Designing a helical minibinder against a Croceimicrobium DUF4188 protein

A surface rich in methionine poses an awkward chemical problem: its side chains are greasy but flexible, so they offer no fixed shape to complement. The site on this DUF4188 domain-containing protein from Croceimicrobium mixes helical methionines with leucines and aromatic rings, alongside positively charged arginines and lysines. A binder has to cover the nonpolar surface while accommodating those charges.

The target sequence is: MYVSVTSFLVKSPWANLLFQMHAMTSFMQARKSKGILKTETFSPFRKVYSTLTHWESKEDMIRFRNSGAHLKAMKASAKMGHGITTGWETETYVNREYALERLHSEKGSLISENVPKNRLVASRPKSI

The starting binder, 64 residues with two helices facing the site, is: NDDDDDDDEDEEEEKIFQTFNKFYQRVDEIFDRMKRNGSSPEDEKELDKAMKDYMAYSREVMSR

Co-folded model of the target and the binder:
């Protein structure tokens, strides 16, 4: 099983509008993708939006990432803000806190200053 | 630099985030039903309406 975690910091209110449009279409694409096991979206910090996905294989995730609405989102990303992403093979489902910790360990933090407490209180319910 | 501004922004952002979550939940429920039962014209209409409602909400938030 392959897990992927991405965090994105939007750079302005206008960029947030563009980002949310791309985010919803990418979410719909992920739900239709071959090999998708679990999709979670959440906001760990103000203006930071994260996606945690679990896939049957890395190849399934790459196919999703490099096509359709997600490809369009990647091409537009420089206009909207800054993102970091990582992924790894896992035998068990990975929770949001561990995935974020690993992402920041491997790729650095999007927020370099003192940041408000994590805003995970409005987490999305699980979907299958 | 004003600490009081953080509390007001957090409350409004939380309401917006919760509203985005409701849209994602609505879309998830439609896809879960389609996966179990197969898609229908009603399911596709509901997805289209969900997308239109989401775009309208996003535009409204931006105008604030």
């Amino acid at each position: 099983m392959y897990v992927s975690v991405t965090s994105f910091l939007v750079k302005s209110p206008w960029a947030n509008l563009l980002f949310q449009m791309h985010a919803m279409t990418s979410f719909m694409q992920a739900r239709k993708s071959k090999g998708i096991l679990k999709t979670e979206t959440f906001s760990p910090f103000r203006k930071v939006y994260s996606t945690l996905t679990h896939w049957e294989s890395k190849e399934d995730m790459i196919r999703f990432r490099n096509s359709g609405a997600h490809l369009k989102a990647m091409k537009a990303s420089a206009k909207m803000g800054h993102g970091i992403t990582t992924g790894w093979e896992t035998e068990t489902y990975v929770n949001r806190e561990y995935a974020l910790e690993r992402l920041h360990s491997e790729k650095g933090s999007l927020i370099s200053e003192n940041v408000p407490k994590n805003r995970l209180v409005a987490s999305r319910p699980k979907s299958i | 630099n004003d600490d009081d501004d953080d509390d007001d922004e957090d409350e409004e952002e939380e309401k917006i985030f919760q509203t985005f979550n409701k849209f994602y939940q609505r879309v998830d429920e439609i896809f879960d039903r389609m996966k179990r039962n197969g898609s229908s014209p009603e399911d596709e209409k509901e997805l289209d309406k969900a997308m239109k409602d989401y775009m309208a909400y996003s535009r409204e938030v931006m105008s604030r």

All structures here are models, and every effect on binding is calculated rather than measured in an experiment. Each trial alters the parent sequence, meaning the best design so far, and is compared with it.

The first trial, Ser58→Ile in the binder's second helix, is predicted to be very helpful. The small, polar serine only grazes the target's Leu17 and Gln20, whereas isoleucine rests against Gln20 and Met21. A branched hydrocarbon probably fills space that serine leaves open. The binder's Asp10 also gains a salt bridge to the target's Arg46. Ile58 enters the parent sequence.

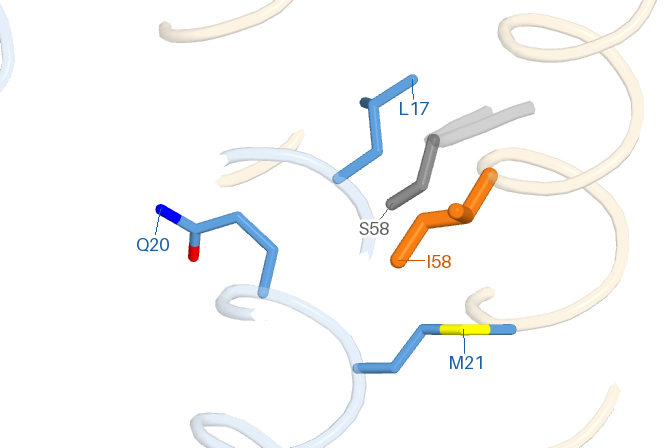
Ser58→Ile beside the target's Leu17, Gln20 and Met21, with the old side chain in gray, the new one in orange and target residues in blue. Each close-up shows one of several predicted models, with close polar atoms joined by dashes; a bond that most other predictions lack is treated as absent in the text.

Combining Asp10→Leu with Tyr54→Ala is predicted to be very harmful. In the first helix, Leu10 still touches the target's Arg46 but cannot form a salt bridge. In the second, Tyr54 lies against the target's Gln20 and Met24 and hydrogen-bonds to the Gln20 backbone, while alanine keeps only the Met24 contact. The binder shifts, making some new contacts but separating its Ile58 from Gln20. Losing the tyrosine is a plausible cause, though this trial cannot separate the two substitutions. Neither is kept.

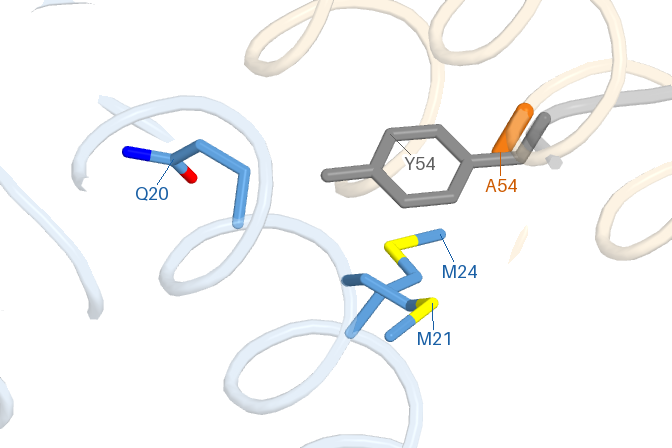
Tyr54→Ala, shown with the target's Gln20, Met21 and Met24.

Tyr24→Ile, in the first helix, is also expected to do great harm. The tyrosine contacts the target's Met24 and Phe27 and hydrogen-bonds to the Met24 backbone. With isoleucine, the binder cannot be placed reliably, so there are no new contacts to read. Isoleucine lacks the ring, reach and hydroxyl of tyrosine, which suggests that hydrophobicity alone is insufficient here. Tyr24 stays.

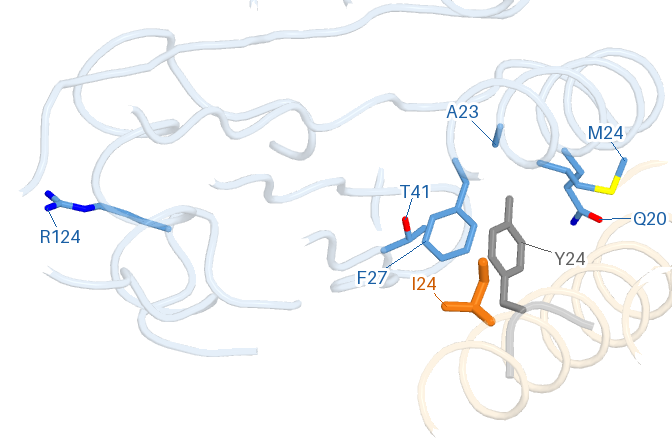
Tyr24→Ile, with the target's Gln20, Ala23, Met24, Phe27, Thr41 and Arg124.

The next trial pairs Glu14→Asp with Met51→Leu and is predicted to be helpful. Glu14, in the first helix, has no consistent partner in the parent sequence, but the shorter aspartate forms a salt bridge with the target's Arg46. In the second helix, Leu51 retains methionine's contacts with the target's Thr25 and Met28 and gives up Met24. The target's Met28 also gains the binder's Leu47 as a neighbor and loses its Val27. The benefit could come from the added charge pair, the less flexible leucine or both. Both substitutions are carried forward.

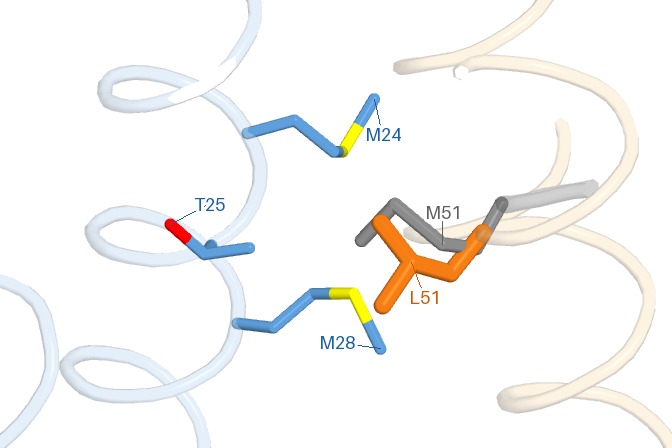
Met51→Leu, facing the target's Met24, Thr25 and Met28.

For Asp28→Ser, the prediction is severe harm. This first-helix aspartate sits against the target's Phe27 and forms a salt bridge with Arg31, and the serine variant has no dependable binding position. Serine is polar but shorter and uncharged, so the result suggests that the charge pair helps locate the helix. The parent sequence keeps Asp28.

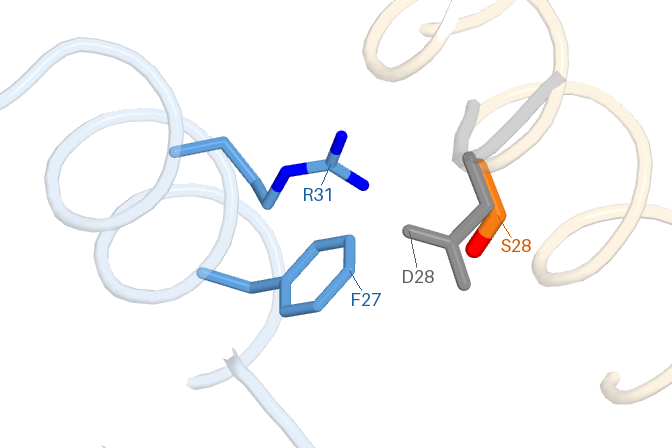
Asp28→Ser near the target's Phe27 and Arg31, with the variant laid onto the parent's pose.

Glu13→Leu is predicted to be very harmful. Glutamate at this first-helix position forms a salt bridge with Arg46 in a target loop, while leucine contacts the target's Pro13 instead. Farther away, the binder's Ile58 loses its contact with the target's Leu17. The new nonpolar contact apparently cannot make up for these losses, and the substitution is dropped.

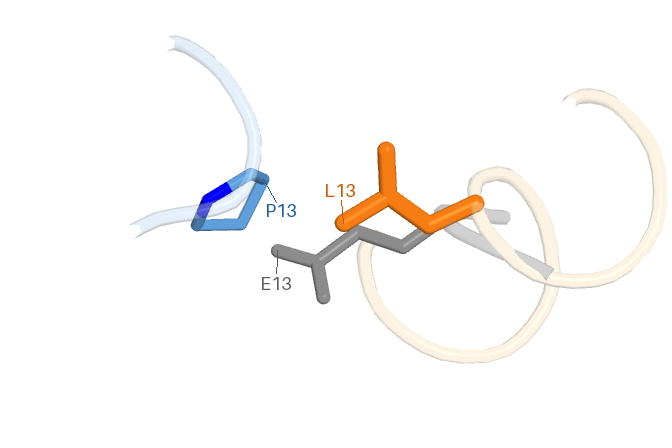
Glu13→Leu beside the target's Pro13, with the parent binder laid onto the new pose.

Near the end of the second helix, Val61→Phe is computed to be strongly harmful. Both side chains touch the target's Leu17, so the contacts do not explain the result. The large ring may fit less comfortably than compact valine, which is retained.

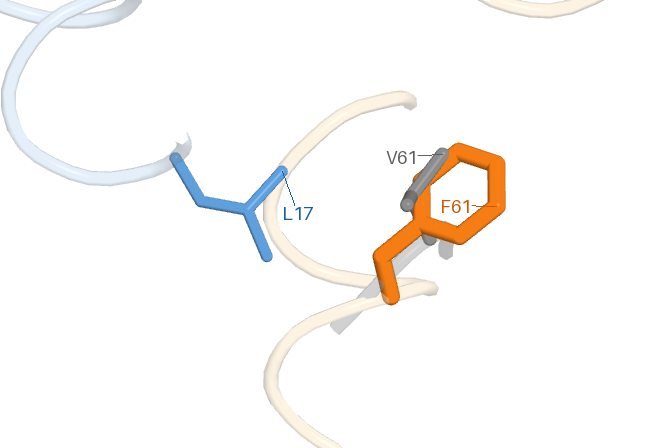
Val61→Phe next to the target's Leu17.

Tyr24→Ile, tried on the parent sequence that now carries Asp14 and Leu51, is again predicted to be very harmful. The tyrosine's backbone hydrogen bond and its contacts with the target's Met24 and Phe27 give way to an uncertain placement of the whole binder. The intervening substitutions do not appear to make this tyrosine dispensable, and it stays.

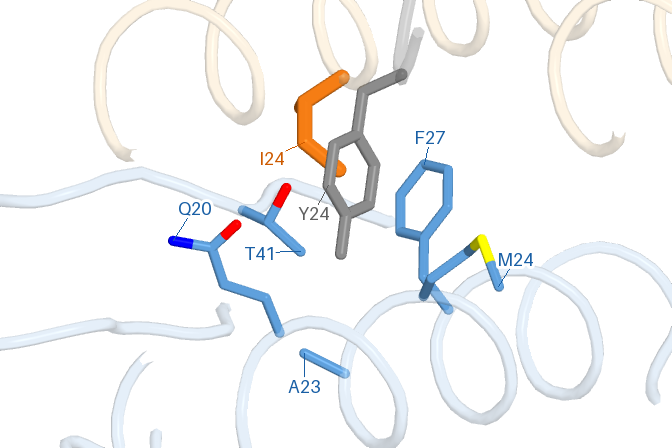
Tyr24→Ile, among the target's Gln20, Ala23, Met24, Phe27 and Thr41.

Met62→Lys is predicted to be harmless, leaving binding about the same. At this end of the second helix, both residues lie against the target's Trp14 and Leu17. Lysine's hydrocarbon stem can probably stand in for methionine while its charged tip stays in water. Without a gain, the parent sequence keeps Met62.

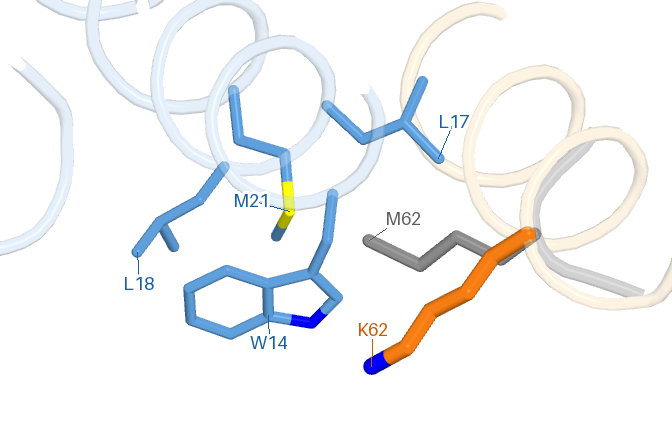
Met62→Lys, with the target's Trp14, Leu17, Leu18 and Met21.

Together, Asp28→Ser and Met62→Lys are expected to be very harmful. The model no longer places the binder with confidence, so neither new side chain can be assigned contacts. Since the lysine alone is tolerated and the serine alone causes the same trouble, losing Asp28 and its salt bridge to the target's Arg31 is the likely reason. The pair is discarded.

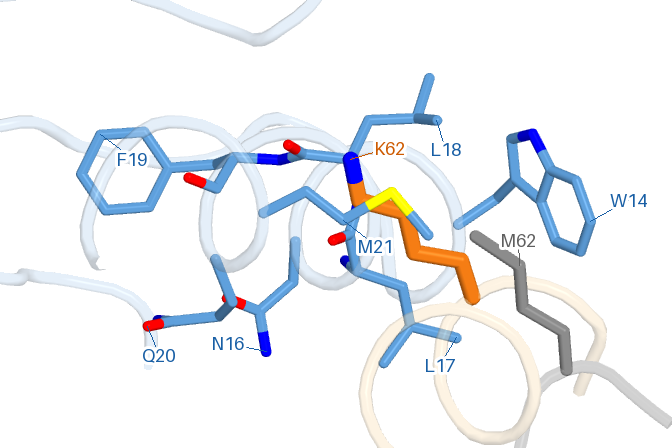
Met62→Lys with the target's Trp14 and Asn16 through Met21, the variant laid onto the parent's pose.

Asn21→Gln should be harmless, by the calculation, with no appreciable change. Neither amide holds a lasting contact with the target from this first-helix position, so lengthening the side chain presumably has little to affect. Asn21 remains.

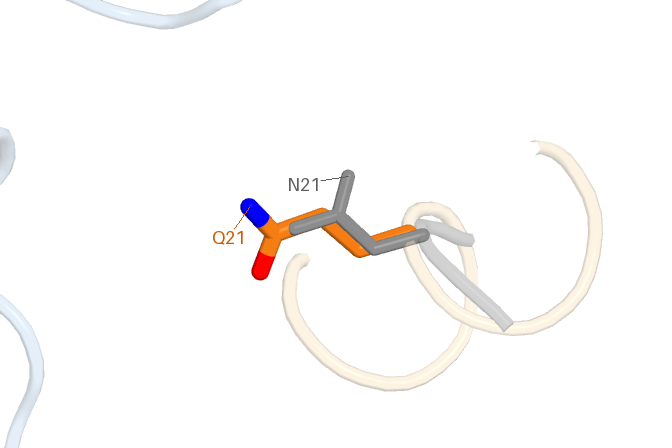
Asn21→Gln, with no target residue close enough to be drawn.

A trial joining Asp10→Leu and Glu13→Leu is predicted to do serious harm. Both acids form salt bridges with the target's Arg46. Leu10 keeps a neutral contact with that arginine, while Leu13 only brushes it and the target's Asn16. Removing two complementary charges plausibly loosens this end of the interface, although Glu13→Leu alone already brings a large predicted loss. Both acids stay.

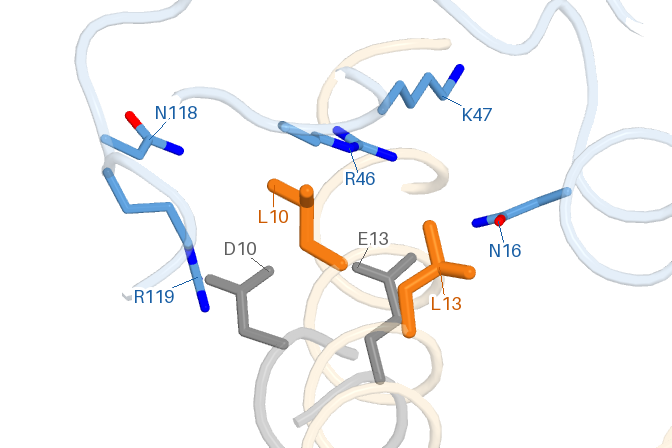
Asp10→Leu and Glu13→Leu, with the target's Asn16, Arg46, Lys47, Asn118 and Arg119.

Val27→Arg, in the first helix, is predicted to be highly harmful. Valine nestles against the target's Met24 and Phe27. Arginine keeps the Phe27 contact and hydrogen-bonds to the target's Thr41, but the binder moves. Its Glu13 and Phe17 find new contacts in a target loop, while its Tyr24 loses the hydrogen bond and its hold on Met24 and Phe27. A long, charged side chain seems to disrupt this nonpolar patch, at a cost the new contacts do not repay. Val27 is kept.

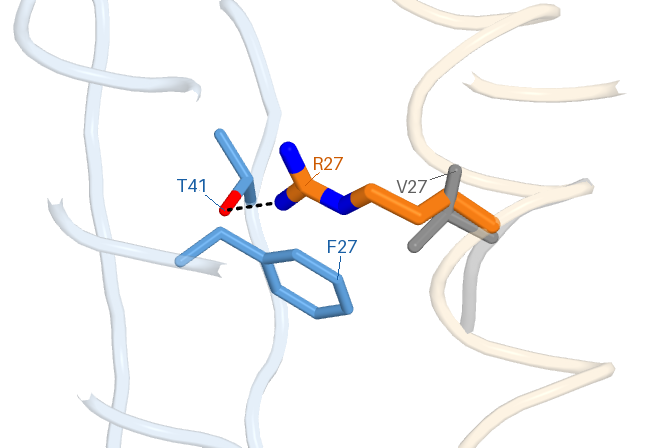
Val27→Arg with the target's Phe27 and Thr41, the parent binder laid onto the new pose.

Ile58→Trp carries a prediction of great harm. Isoleucine touches the target's Leu17, Gln20 and Met21. Tryptophan keeps Leu17 and Met21 and adds a hydrogen bond to the Leu17 backbone, but loses Gln20. Elsewhere, the binder's Phe20 gains the target's Leu17, and its Leu51 leaves the target's Thr25. Taken with the serine result, this suggests a space suited to a medium-sized nonpolar side chain. Ile58 stays.

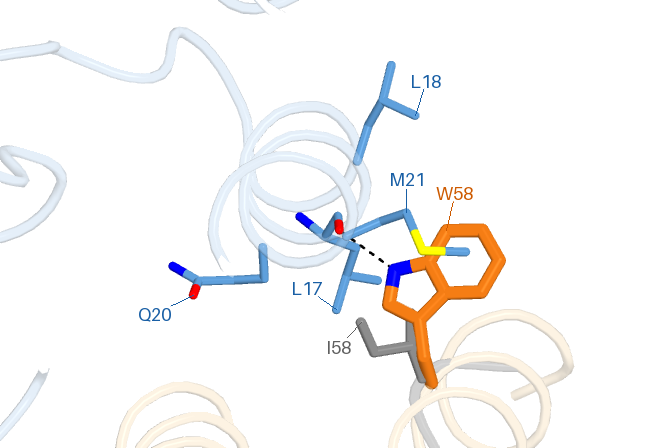
Ile58→Trp against the target's Leu17, Leu18, Gln20 and Met21.

Asp10→Leu combined with Ile30→Val is predicted to be harmless, with essentially no net effect. Leu10 gives up the salt bridge but lies against the target's Arg46 and Arg119, while neither residue at binder position 30 makes a persistent contact. Asp10 therefore looks replaceable here, perhaps because the binder's Glu13 and Asp14 can still pair with Arg46. This also points toward Tyr54→Ala as the cause of the earlier loss, although that parent sequence lacked Asp14. Neither substitution is adopted.

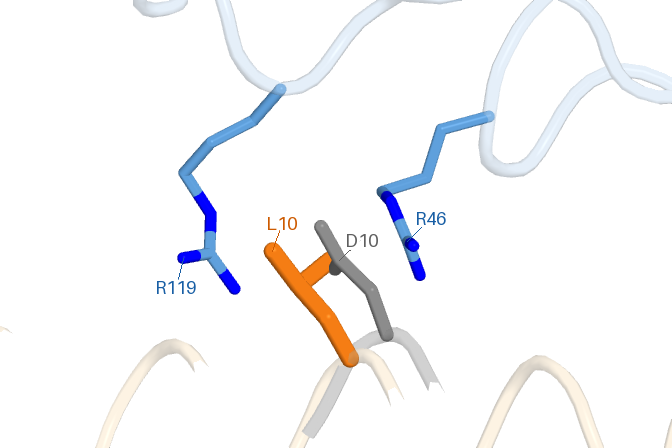
Asp10→Leu beside the target's Arg46 and Arg119.

In the second helix, Met55→Phe is expected to be harmless, changing little. Phenylalanine retains the contact with the target's Met21 and adds Thr25, and the binder's Leu51 regains the target's Met24. There seems to be room for a ring here, but the extra contacts bring no predicted gain, so Met55 remains.

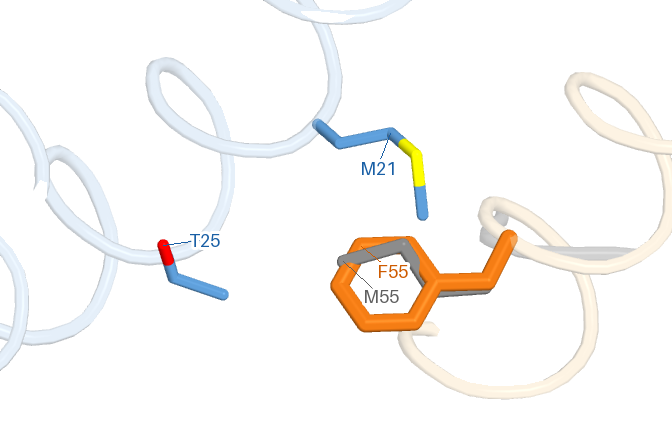
Met55→Phe, with the target's Met21 and Thr25.

The best design overall carries Glu14→Asp, Met51→Leu and Ser58→Ile. It is predicted to bind much better than the starting design, and its interface is modelled with confidence.

Its sequence is: NDDDDDDDEDEEEDKIFQTFNKFYQRVDEIFDRMKRNGSSPEDEKELDKALKDYMAYIREVMSR

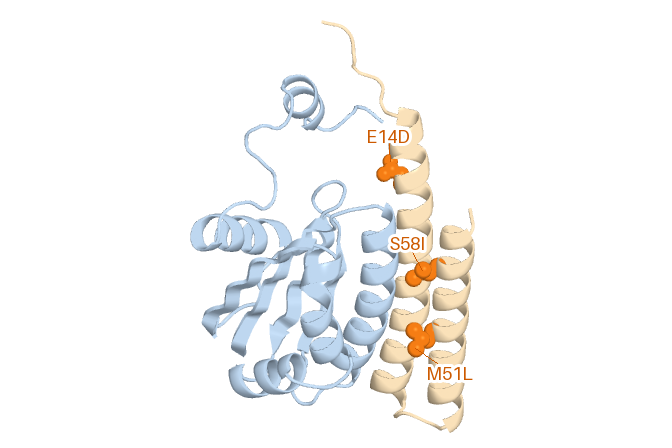
The final complex, with the target in pale blue, the binder in pale orange and the side chains that differ from the start as orange spheres.

For this target, the predictions favor a closely fitted nonpolar core flanked by acids. On the binder's first helix, they favor tyrosine at 24 and a compact hydrophobic residue at 27, both against the target's Met24 and Phe27. On the second, they favor isoleucine at 58 and valine at 61 near the target's Leu17, and probably tyrosine at 54 for its hydrogen bond to Gln20. The binder's Asp28 should face the target's Arg31, and its Glu13 should face Arg46, while Asp14 and Leu51 are supported only as a pair. Binder positions 21, 55 and 62, and 10 and 30 together, tolerate the substitutions tried. The predictions argue against removing the acids at 13 and 28, trading Tyr24 for an aliphatic residue, putting arginine at 27, or placing large rings at 58 and 61.